# Mutating an antibody Fv against a DnaA C-terminal domain protein

The target is a protein from Filimonas that contains a chromosomal replication initiator DnaA C-terminal domain. The sequence shown may be only part of it.

Target: MANMLKRERGTFPANPDFEMWLVENKGNFALSSVAAVVCEALRVDIKHLRARDKPQWITDARQIYCYMARNLTNASYNEIAMRICRMHPSVISAERNIKDKIAIQDEIIVEKVNIVYSYFRRVEYANA

Starting Fv: VH: DVKLVESGGGLVKLGGSLKLSCAASGFTFDDYALSWVRQTPEKRLELVAVIIPFINLAYYPDTVKGRFTISRDNAQNTLYLQMSSLKSEDTALYYCARFYPRPDEYDDYWGQGTTLTVSS VL: DVVMTQTPLSLPVSLGDQASISCRSSQSVSPNSPNNFLHWYLQKPGQSPKLLIYKISNRYSGVPDRFSGSGSGTDFTLKISRVEAEDLGVYFCSQDTQFVFTFGGGTKLEIK

Co-folded model of the target and the binder:
Amino acid sequence: MANMLKRERGTFPANPDFEMWLVENKGNFALSSVAAVVCEALRVDIKHLRARDKPQWITDARQIYCYMARNLTNASYNEIAMRICRMHPSVISAERNIKDKIAIQDEIIVEKVNIVYSYFRRVEYANA
Amino acid sequence: DVKLVESGGGLVKLGGSLKLSCAASGFTFDDYALSWVRQTPEKRLELVAVIIPFINLAYYPDTVKGRFTISRDNAQNTLYLQMSSLKSEDTALYYCARFYPRPDEYDDYWGQGTTLTVSS
Amino acid sequence: DVVMTQTPLSLPVSLGDQASISCRSSQSVSPNSPNNFLHWYLQKPGQSPKLLIYKISNRYSGVPDRFSGSGSGTDFTLKISRVEAEDLGVYFCSQDTQFVFTFGGGTKLEIK
């Protein structure tokens, strides 16, 4: 699988900048910061990540939060799940679903992940 | 009723500094991203800073990055824009704004603006 | 960043005329994206900009039905079917992509 990714152009996550950025930033973000950035980037209220309701745009944001949290923090599956009032298996399922959708180049999910990535690259601490 | 009131504008020398304020009321201040948008004498509109809800993370376009700092005081419901190294192109009417674009609702609020003039 | 190009810069009309304002974006606006919103604002003299049309074609609350927005991809149009005196001012298109609100250069709607 890894050598196939080296040879393919244009498939997400064949964006080596994003993949390298995730590797380089593992553990560099607090879970609360990941939640806040994902919510702002995807135009979702942070309180709605905890809700059981299912507009697809909220469900997508919740799953992308799980994916980003797994890649950017050292938080456990349980810690990630508790922040959104979910159980450990929900985070595993969300992470796999987002990975799978990136692999097949799902247009909606890839665009949302790119927006989140772009936000992380552009923000800085306001009171530095 | 949502209300945003800017203040602190004035005349500043080239290279100088100035801090703008925006007093906010009528909403839960911490829950929203807040922005500064300027309008040049030619009427062009440009976003110059955004601060993210709950977290002190901010965005700046390259035109002001390193010179402008957005901040908020959640206890006093006040948004700030600290500007330094001012240039003639920074002359503008500065608006405080709350943009809330969501898939199931859309609303925004603008203040009346406060004017900065940078003299050479 | 997304560059928004508006034409015309000035649009002189007689009251009752139809008016049409064009906006072109440097990147495609996707109706399926939650963050690729194209909007129209009206700024009357001495006032801040006011939201008129959001997400290409949706009229904001209180906006008369003589205003309509349309377009797709990179090309968008605001139409006013019968211009009234209260419609005079500067019209801006805008796009909010990736946290960044960018605005067109404005179109001044004014009486001939």

The site spans target helices carrying Ala36, Glu40 and Tyr119, and loops around Arg43 and Glu124. Binder residues are marked heavy or light and numbered sequentially along each chain; unmarked residues belong to the target. Every structure and outcome here is a computed estimate, not a measurement. Each variant is made from, and compared with, the running best, initially the starting Fv.

## Heavy N56H, heavy A58N and light F37Y

Suppose these mutations were present. Would the Fv be a poorer binder? Yes, a far poorer one is predicted. In CDR-H2, heavy Asn56 and Ala58 hydrogen-bond backbone to backbone with Ala126 and Glu124, while light Phe37 grazes Arg43. The variant has no reliable pose, and backbone bonds alone do not explain why side-chain changes cost so much.

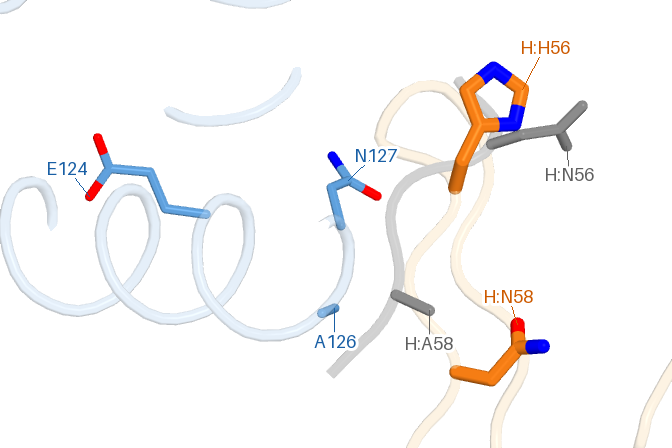
Heavy N56H and A58N near Glu124, Ala126 and Asn127, with old side chains gray, new ones orange and target residues blue. Only one of the repeated predictions is pictured each time, with dashes for its possible hydrogen bonds; only those that persist from model to model count as bonds in the text.

## Heavy D31W, heavy L57K and light Q98N

What would you expect from these mutations? Expect much weaker binding. Heavy Asp31 has no stable contact, heavy Leu57 rests against Val123 and Tyr125, and light Gln98 hydrogen-bonds to Ser118. The variant cannot be placed confidently. Lysine's charge may suit that nonpolar patch poorly, though no mutation is isolated.

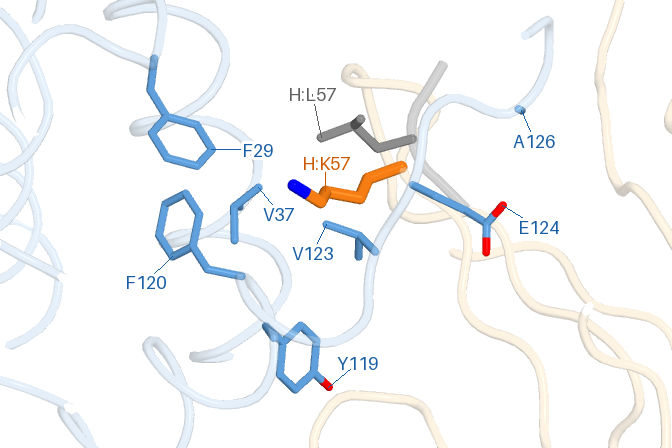
Heavy L57K laid onto the earlier pose, near Phe29, Val37 and Val123.

## Heavy R102N and light D96N

Does this pair weaken or strengthen binding? It is predicted to weaken it greatly. Heavy Arg102 in CDR-H3 forms a salt bridge with Asp45, and light Asp96 in CDR-L3 forms one with Arg43. Neutral asparagine can make neither, which may explain why no dependable pose emerges.

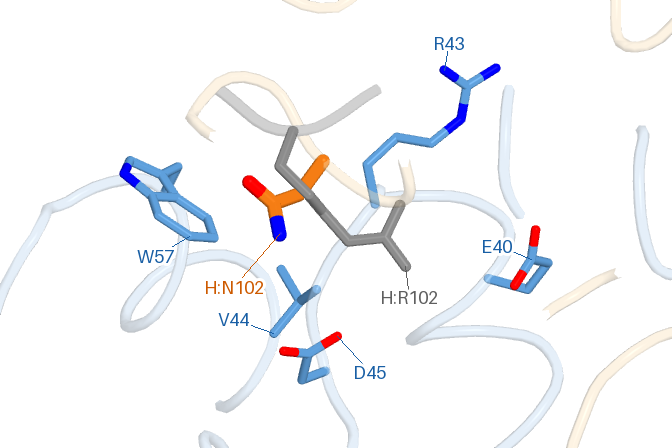
Heavy R102N laid onto the earlier pose, near Glu40, Arg43 and Asp45.

## Heavy R102K and light F37S

Briefly: this pair and binding? The model says it impairs it. Heavy Lys102 keeps the positive charge but loses the Asp45 bridge and only brushes Arg43. Light Ser37 gives up a faint Arg43 contact, while heavy Ile52 gains one with Tyr119. Arginine's reach and broad charged tip may matter, though light F37S could contribute.

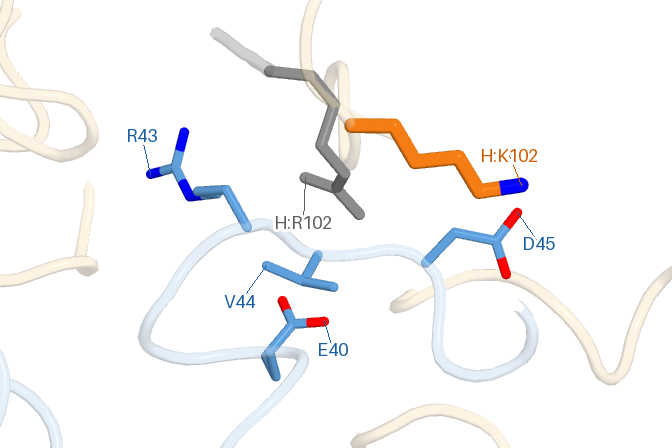
Heavy R102K near Glu40, Arg43, Val44 and Asp45.

## Heavy Y100T, light N35M and light D96Y

Suppose these were present. Would binding suffer? Yes, badly, according to the prediction. Heavy Tyr100 hydrogen-bonds to Asp45, light Asn35 to the Ala41 backbone, and light Asp96 pairs with Arg43. The replacements are respectively shorter, nonpolar and uncharged, so all plausibly disturb this polar region. The variant's pose is uncertain.

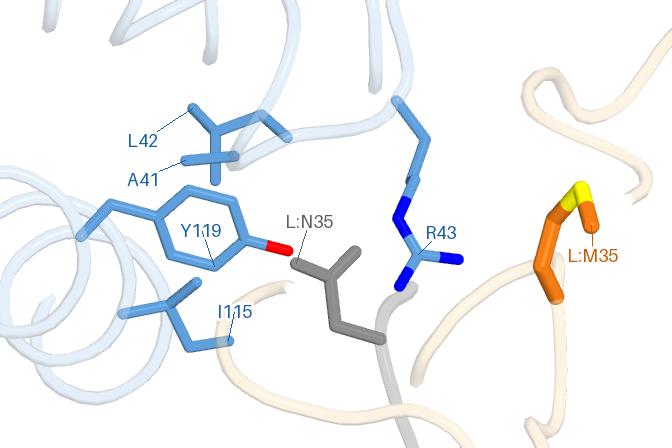
Light N35M laid onto the earlier pose, near Ala41, Arg43 and Ile115.

## Heavy L57G and light D96A

What would you expect from this pair? Expect far weaker binding. Glycine removes the heavy-chain leucine lying against Val123 and Tyr125, and alanine removes the light-chain charge facing Arg43. No trustworthy pose results, and either loss could be responsible.

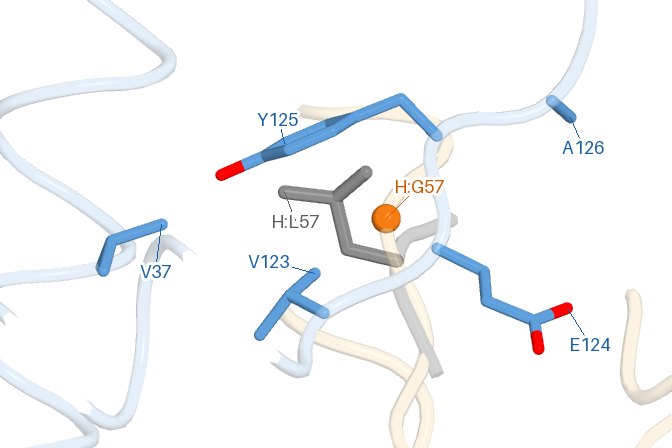
Heavy L57G near Val37, Val123 and Tyr125.

## Heavy L57Y

Does this mutation weaken or strengthen binding? It weakens it sharply in the model, which finds no convincing pose. The heavy-chain leucine's space beside Val123 and Tyr125 probably cannot accommodate a larger, rigid ring with a polar tip.

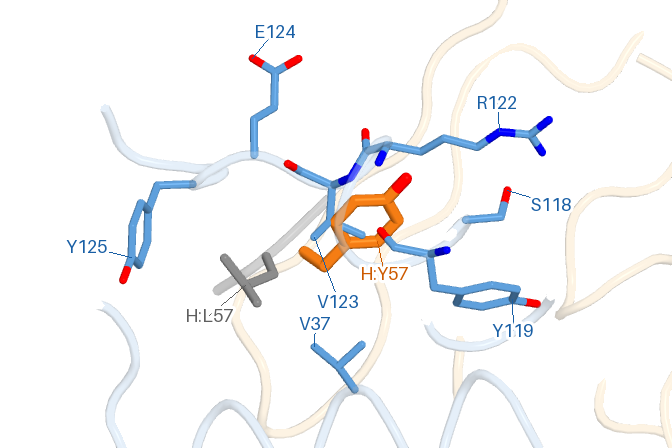
Heavy L57Y laid onto the earlier pose, near Val37, Tyr119, Val123 and Tyr125.

## Heavy L57R

Briefly: arginine here and binding? It is predicted to impair it. Heavy Arg57 still lies against Tyr125 but loses Val123. Its flexible stem may partly stand in for leucine. Alongside the lysine, glycine and tyrosine variants, this suggests a preference for a medium-sized, nonpolar side chain. The starting Fv remains the running best.

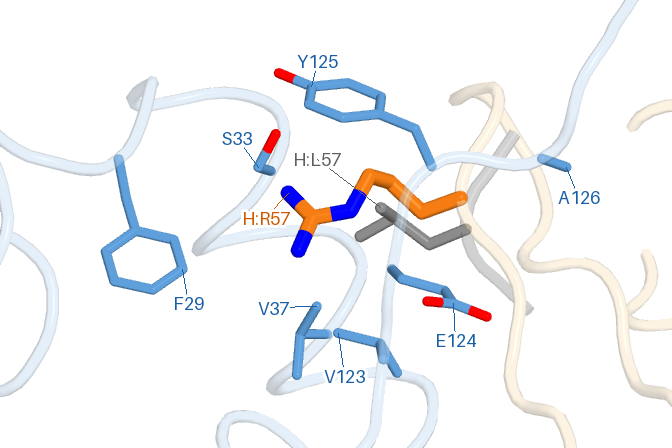
Heavy L57R near Phe29, Val123 and Tyr125.

## Heavy I52L

Suppose this mutation were present. Would the Fv be a poorer binder? No, a better one is predicted. In CDR-H2, heavy Leu52 keeps isoleucine's contacts with Ala36 and Glu40 and adds Val37, while heavy Arg102 gains Val44. Leucine branches farther from the backbone, which apparently fits this helix face better. This variant becomes the running best.

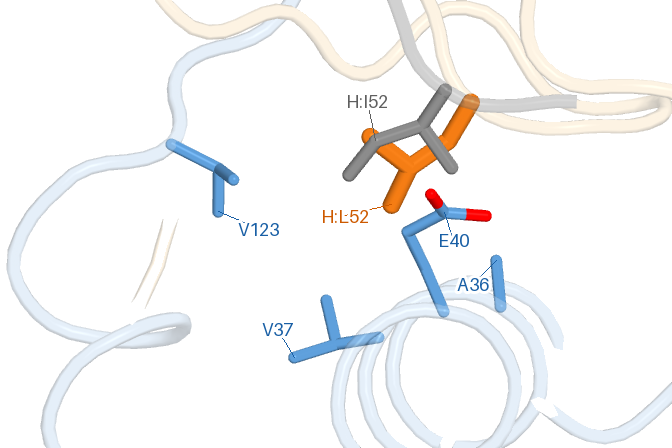
Heavy I52L near Ala36, Val37 and Glu40.

## Heavy R102K and light F99W

What would you expect from this pair? Expect much weaker binding. Heavy Arg102 bridges to Asp45 and hydrogen-bonds to the Arg43 backbone. Light Phe99 sits against Ser118, Tyr119 and Arg122. The variant has no settled pose: lysine may again be an inadequate substitute, and tryptophan may crowd the helix.

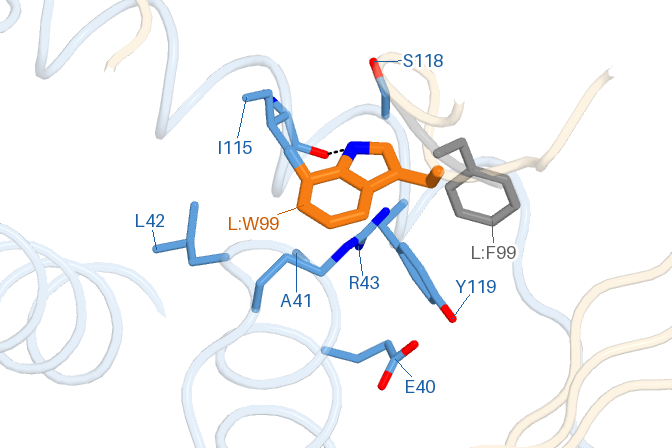
Light F99W near Ala41, Ser118 and Tyr119.

## Heavy P53L, heavy A58P and light N35D

Do these mutations weaken or strengthen binding? They are computed to weaken it severely, leaving the pose unresolved. Heavy Pro53 only skims Ala36 and Glu40. Heavy Ala58 pairs with the Glu124 backbone, and light Asn35 bonds to the Ala41 backbone. Proline lacks a backbone NH and aspartate's side chain cannot donate a hydrogen bond, so both links may be at risk.

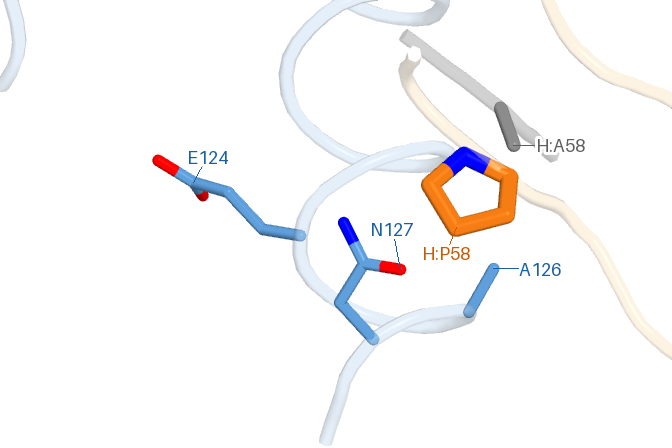
Heavy A58P near Glu124, Ala126 and Asn127.

## Heavy A33Y, heavy P101I and light F99E

Briefly: these mutations and binding? They greatly impair it in the prediction. Heavy Ala33 grazes Glu40, heavy Pro101 leans on Arg43, and light Phe99 lies against Tyr119. The variant cannot be positioned reliably. Added bulk, a looser CDR-H3 or a charge replacing an aromatic ring could each contribute.

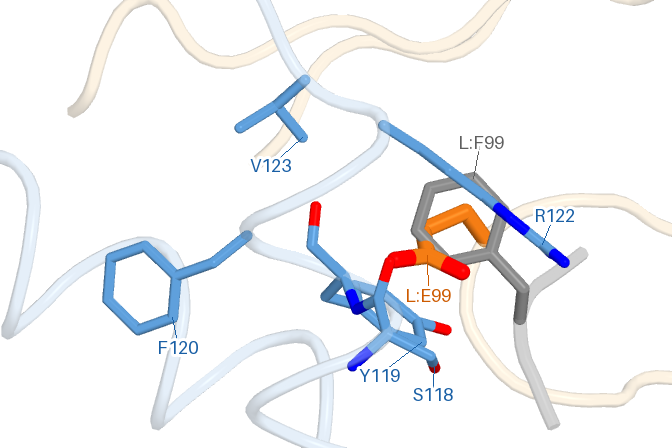
Light F99E laid onto the earlier pose, near Ser118, Tyr119 and Arg122.

## Heavy F54N, light Q98P and light V100I

Suppose these were present. Would binding suffer? No, it is predicted to improve. Light Gln98 and Val100 have only glancing contacts around Tyr119, whereas light Pro98 settles against Ala41 and Arg43, and light Ile100 against Tyr119 and Arg122. Heavy position 54 has no stable contact before or after.

Elsewhere, gains include a backbone hydrogen bond from heavy Pro101 to Arg43, and losses include light Phe99's to Tyr119. Closer nonpolar packing by CDR-L3 is a plausible cause, though the mutations are not separated. All three carry forward into the new running best.

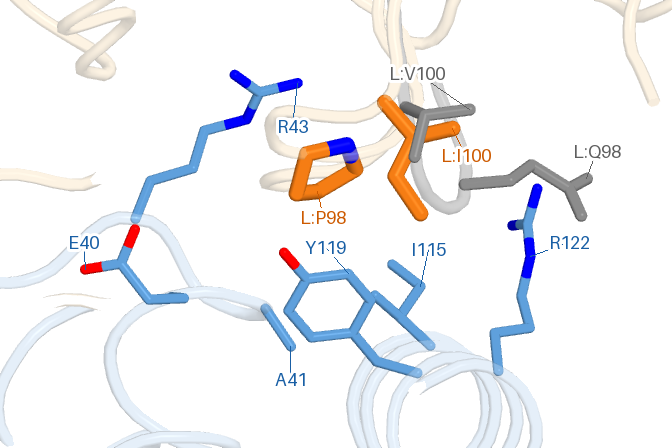
Light Q98P and V100I near Ala41, Arg43, Tyr119 and Arg122, with the old binder laid onto the new pose.

## Heavy L52N and light P34T

What would you expect from this pair? Expect far weaker binding. Heavy Leu52 now covers Ala36, Val37, Glu40 and Tyr119, and the light Pro34 backbone bonds to Arg43. No credible pose is found. Polar asparagine probably suits that largely nonpolar surface poorly, and losing proline may loosen CDR-L1.

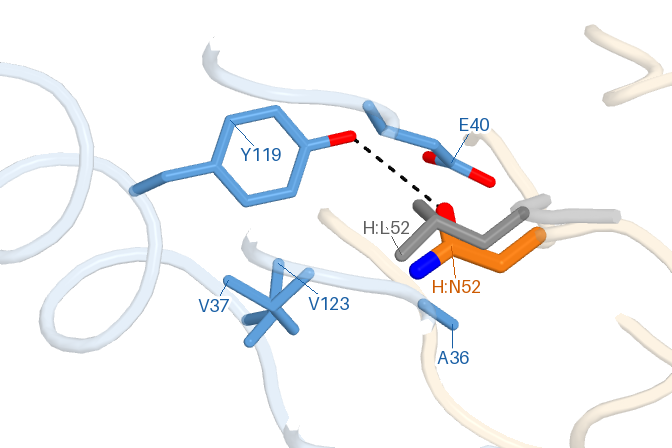
Heavy L52N near Ala36, Val37, Glu40 and Tyr119.

## Heavy I55T and heavy E105K

Does this pair weaken or strengthen binding? The model says it strengthens it. Heavy Ile55 simply rests against Ser32 and Ser33, while heavy Thr55 hydrogen-bonds to Ser33 and touches Ala36. The heavy Asn54 backbone gains a bond to Ser32, although light Ser33 and Pro34 lose theirs to Glu111 and Arg43.

A small hydroxyl side chain seems suited to this serine-bearing helix. Heavy position 105 has no lasting contact either way, but its charge reversal could still contribute. Both mutations join the running best.

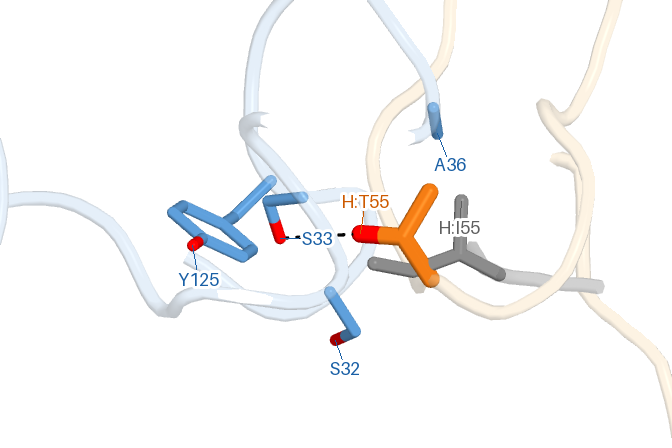
Heavy I55T near Ser32, Ser33 and Ala36.

## Light S30G, light F37W and light D96G

Briefly: these mutations and binding? A large impairment is predicted. Light Gly96 keeps the backbone hydrogen bond to Arg43 but loses the salt bridge. Light Trp37 meets Arg43 as phenylalanine does, and light position 30 remains out of steady contact. Heavy Asn54 and Thr55 lose their bonds to Ser32 and Ser33. The missing charge is a likely cause: every variant replacing light Asp96 fares far worse, though always with other mutations.

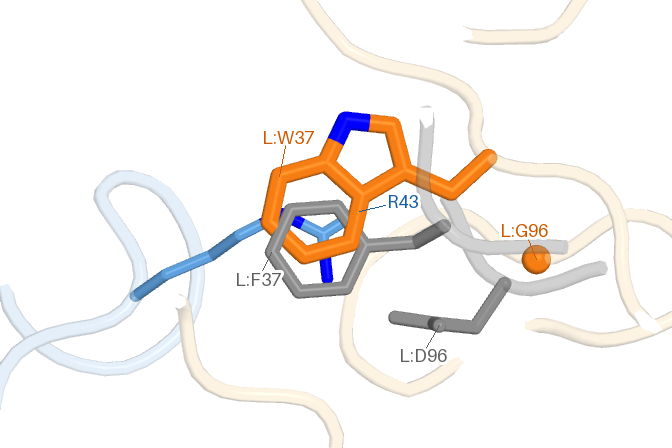
Light D96G and F37W beside Arg43.

## What this target wants

The overall best design carries heavy I52L, F54N, I55T and E105K with light Q98P and V100I. It is predicted to bind far better than the starting Fv, with a confidently modelled interface.

Final Fv: VH: DVKLVESGGGLVKLGGSLKLSCAASGFTFDDYALSWVRQTPEKRLELVAVILPNTNLAYYPDTVKGRFTISRDNAQNTLYLQMSSLKSEDTALYYCARFYPRPDKYDDYWGQGTTLTVSS VL: DVVMTQTPLSLPVSLGDQASISCRSSQSVSPNSPNNFLHWYLQKPGQSPKLLIYKISNRYSGVPDRFSGSGSGTDFTLKISRVEAEDLGVYFCSQDTPFIFTFGGGTKLEIK

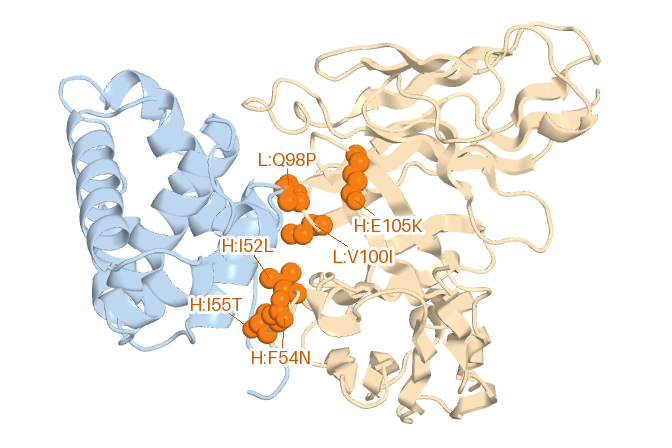
The final complex, with the target pale blue, the binder pale orange and side chains that differ from the start as orange spheres.

Around Arg43, the predictions favor complementary charges: light Asp96 facing Arg43, and heavy Arg102 bridging Glu40 and Asp45, supported by heavy Tyr100's hydrogen bond to Asp45.

In CDR-H2, they favor leucine at heavy 52 against Ala36 and Val37, and at heavy 57 against Phe29, Val123 and Tyr125. Heavy Thr55 offers a hydroxyl to Ser33, while heavy Asn56 and Ala58 pair with the target backbone. In CDR-L3, they favor nonpolar packing around Tyr119 by light Pro98, Phe99 and Ile100.

The clearest changes to avoid are tyrosine or arginine at heavy 57, each tested alone. Combined mutations also argue against replacing light Asp96 or heavy Arg102, even with lysine for the latter, making heavy 52 polar, replacing light Phe99, or disturbing the backbone pairing at heavy 56 and 58.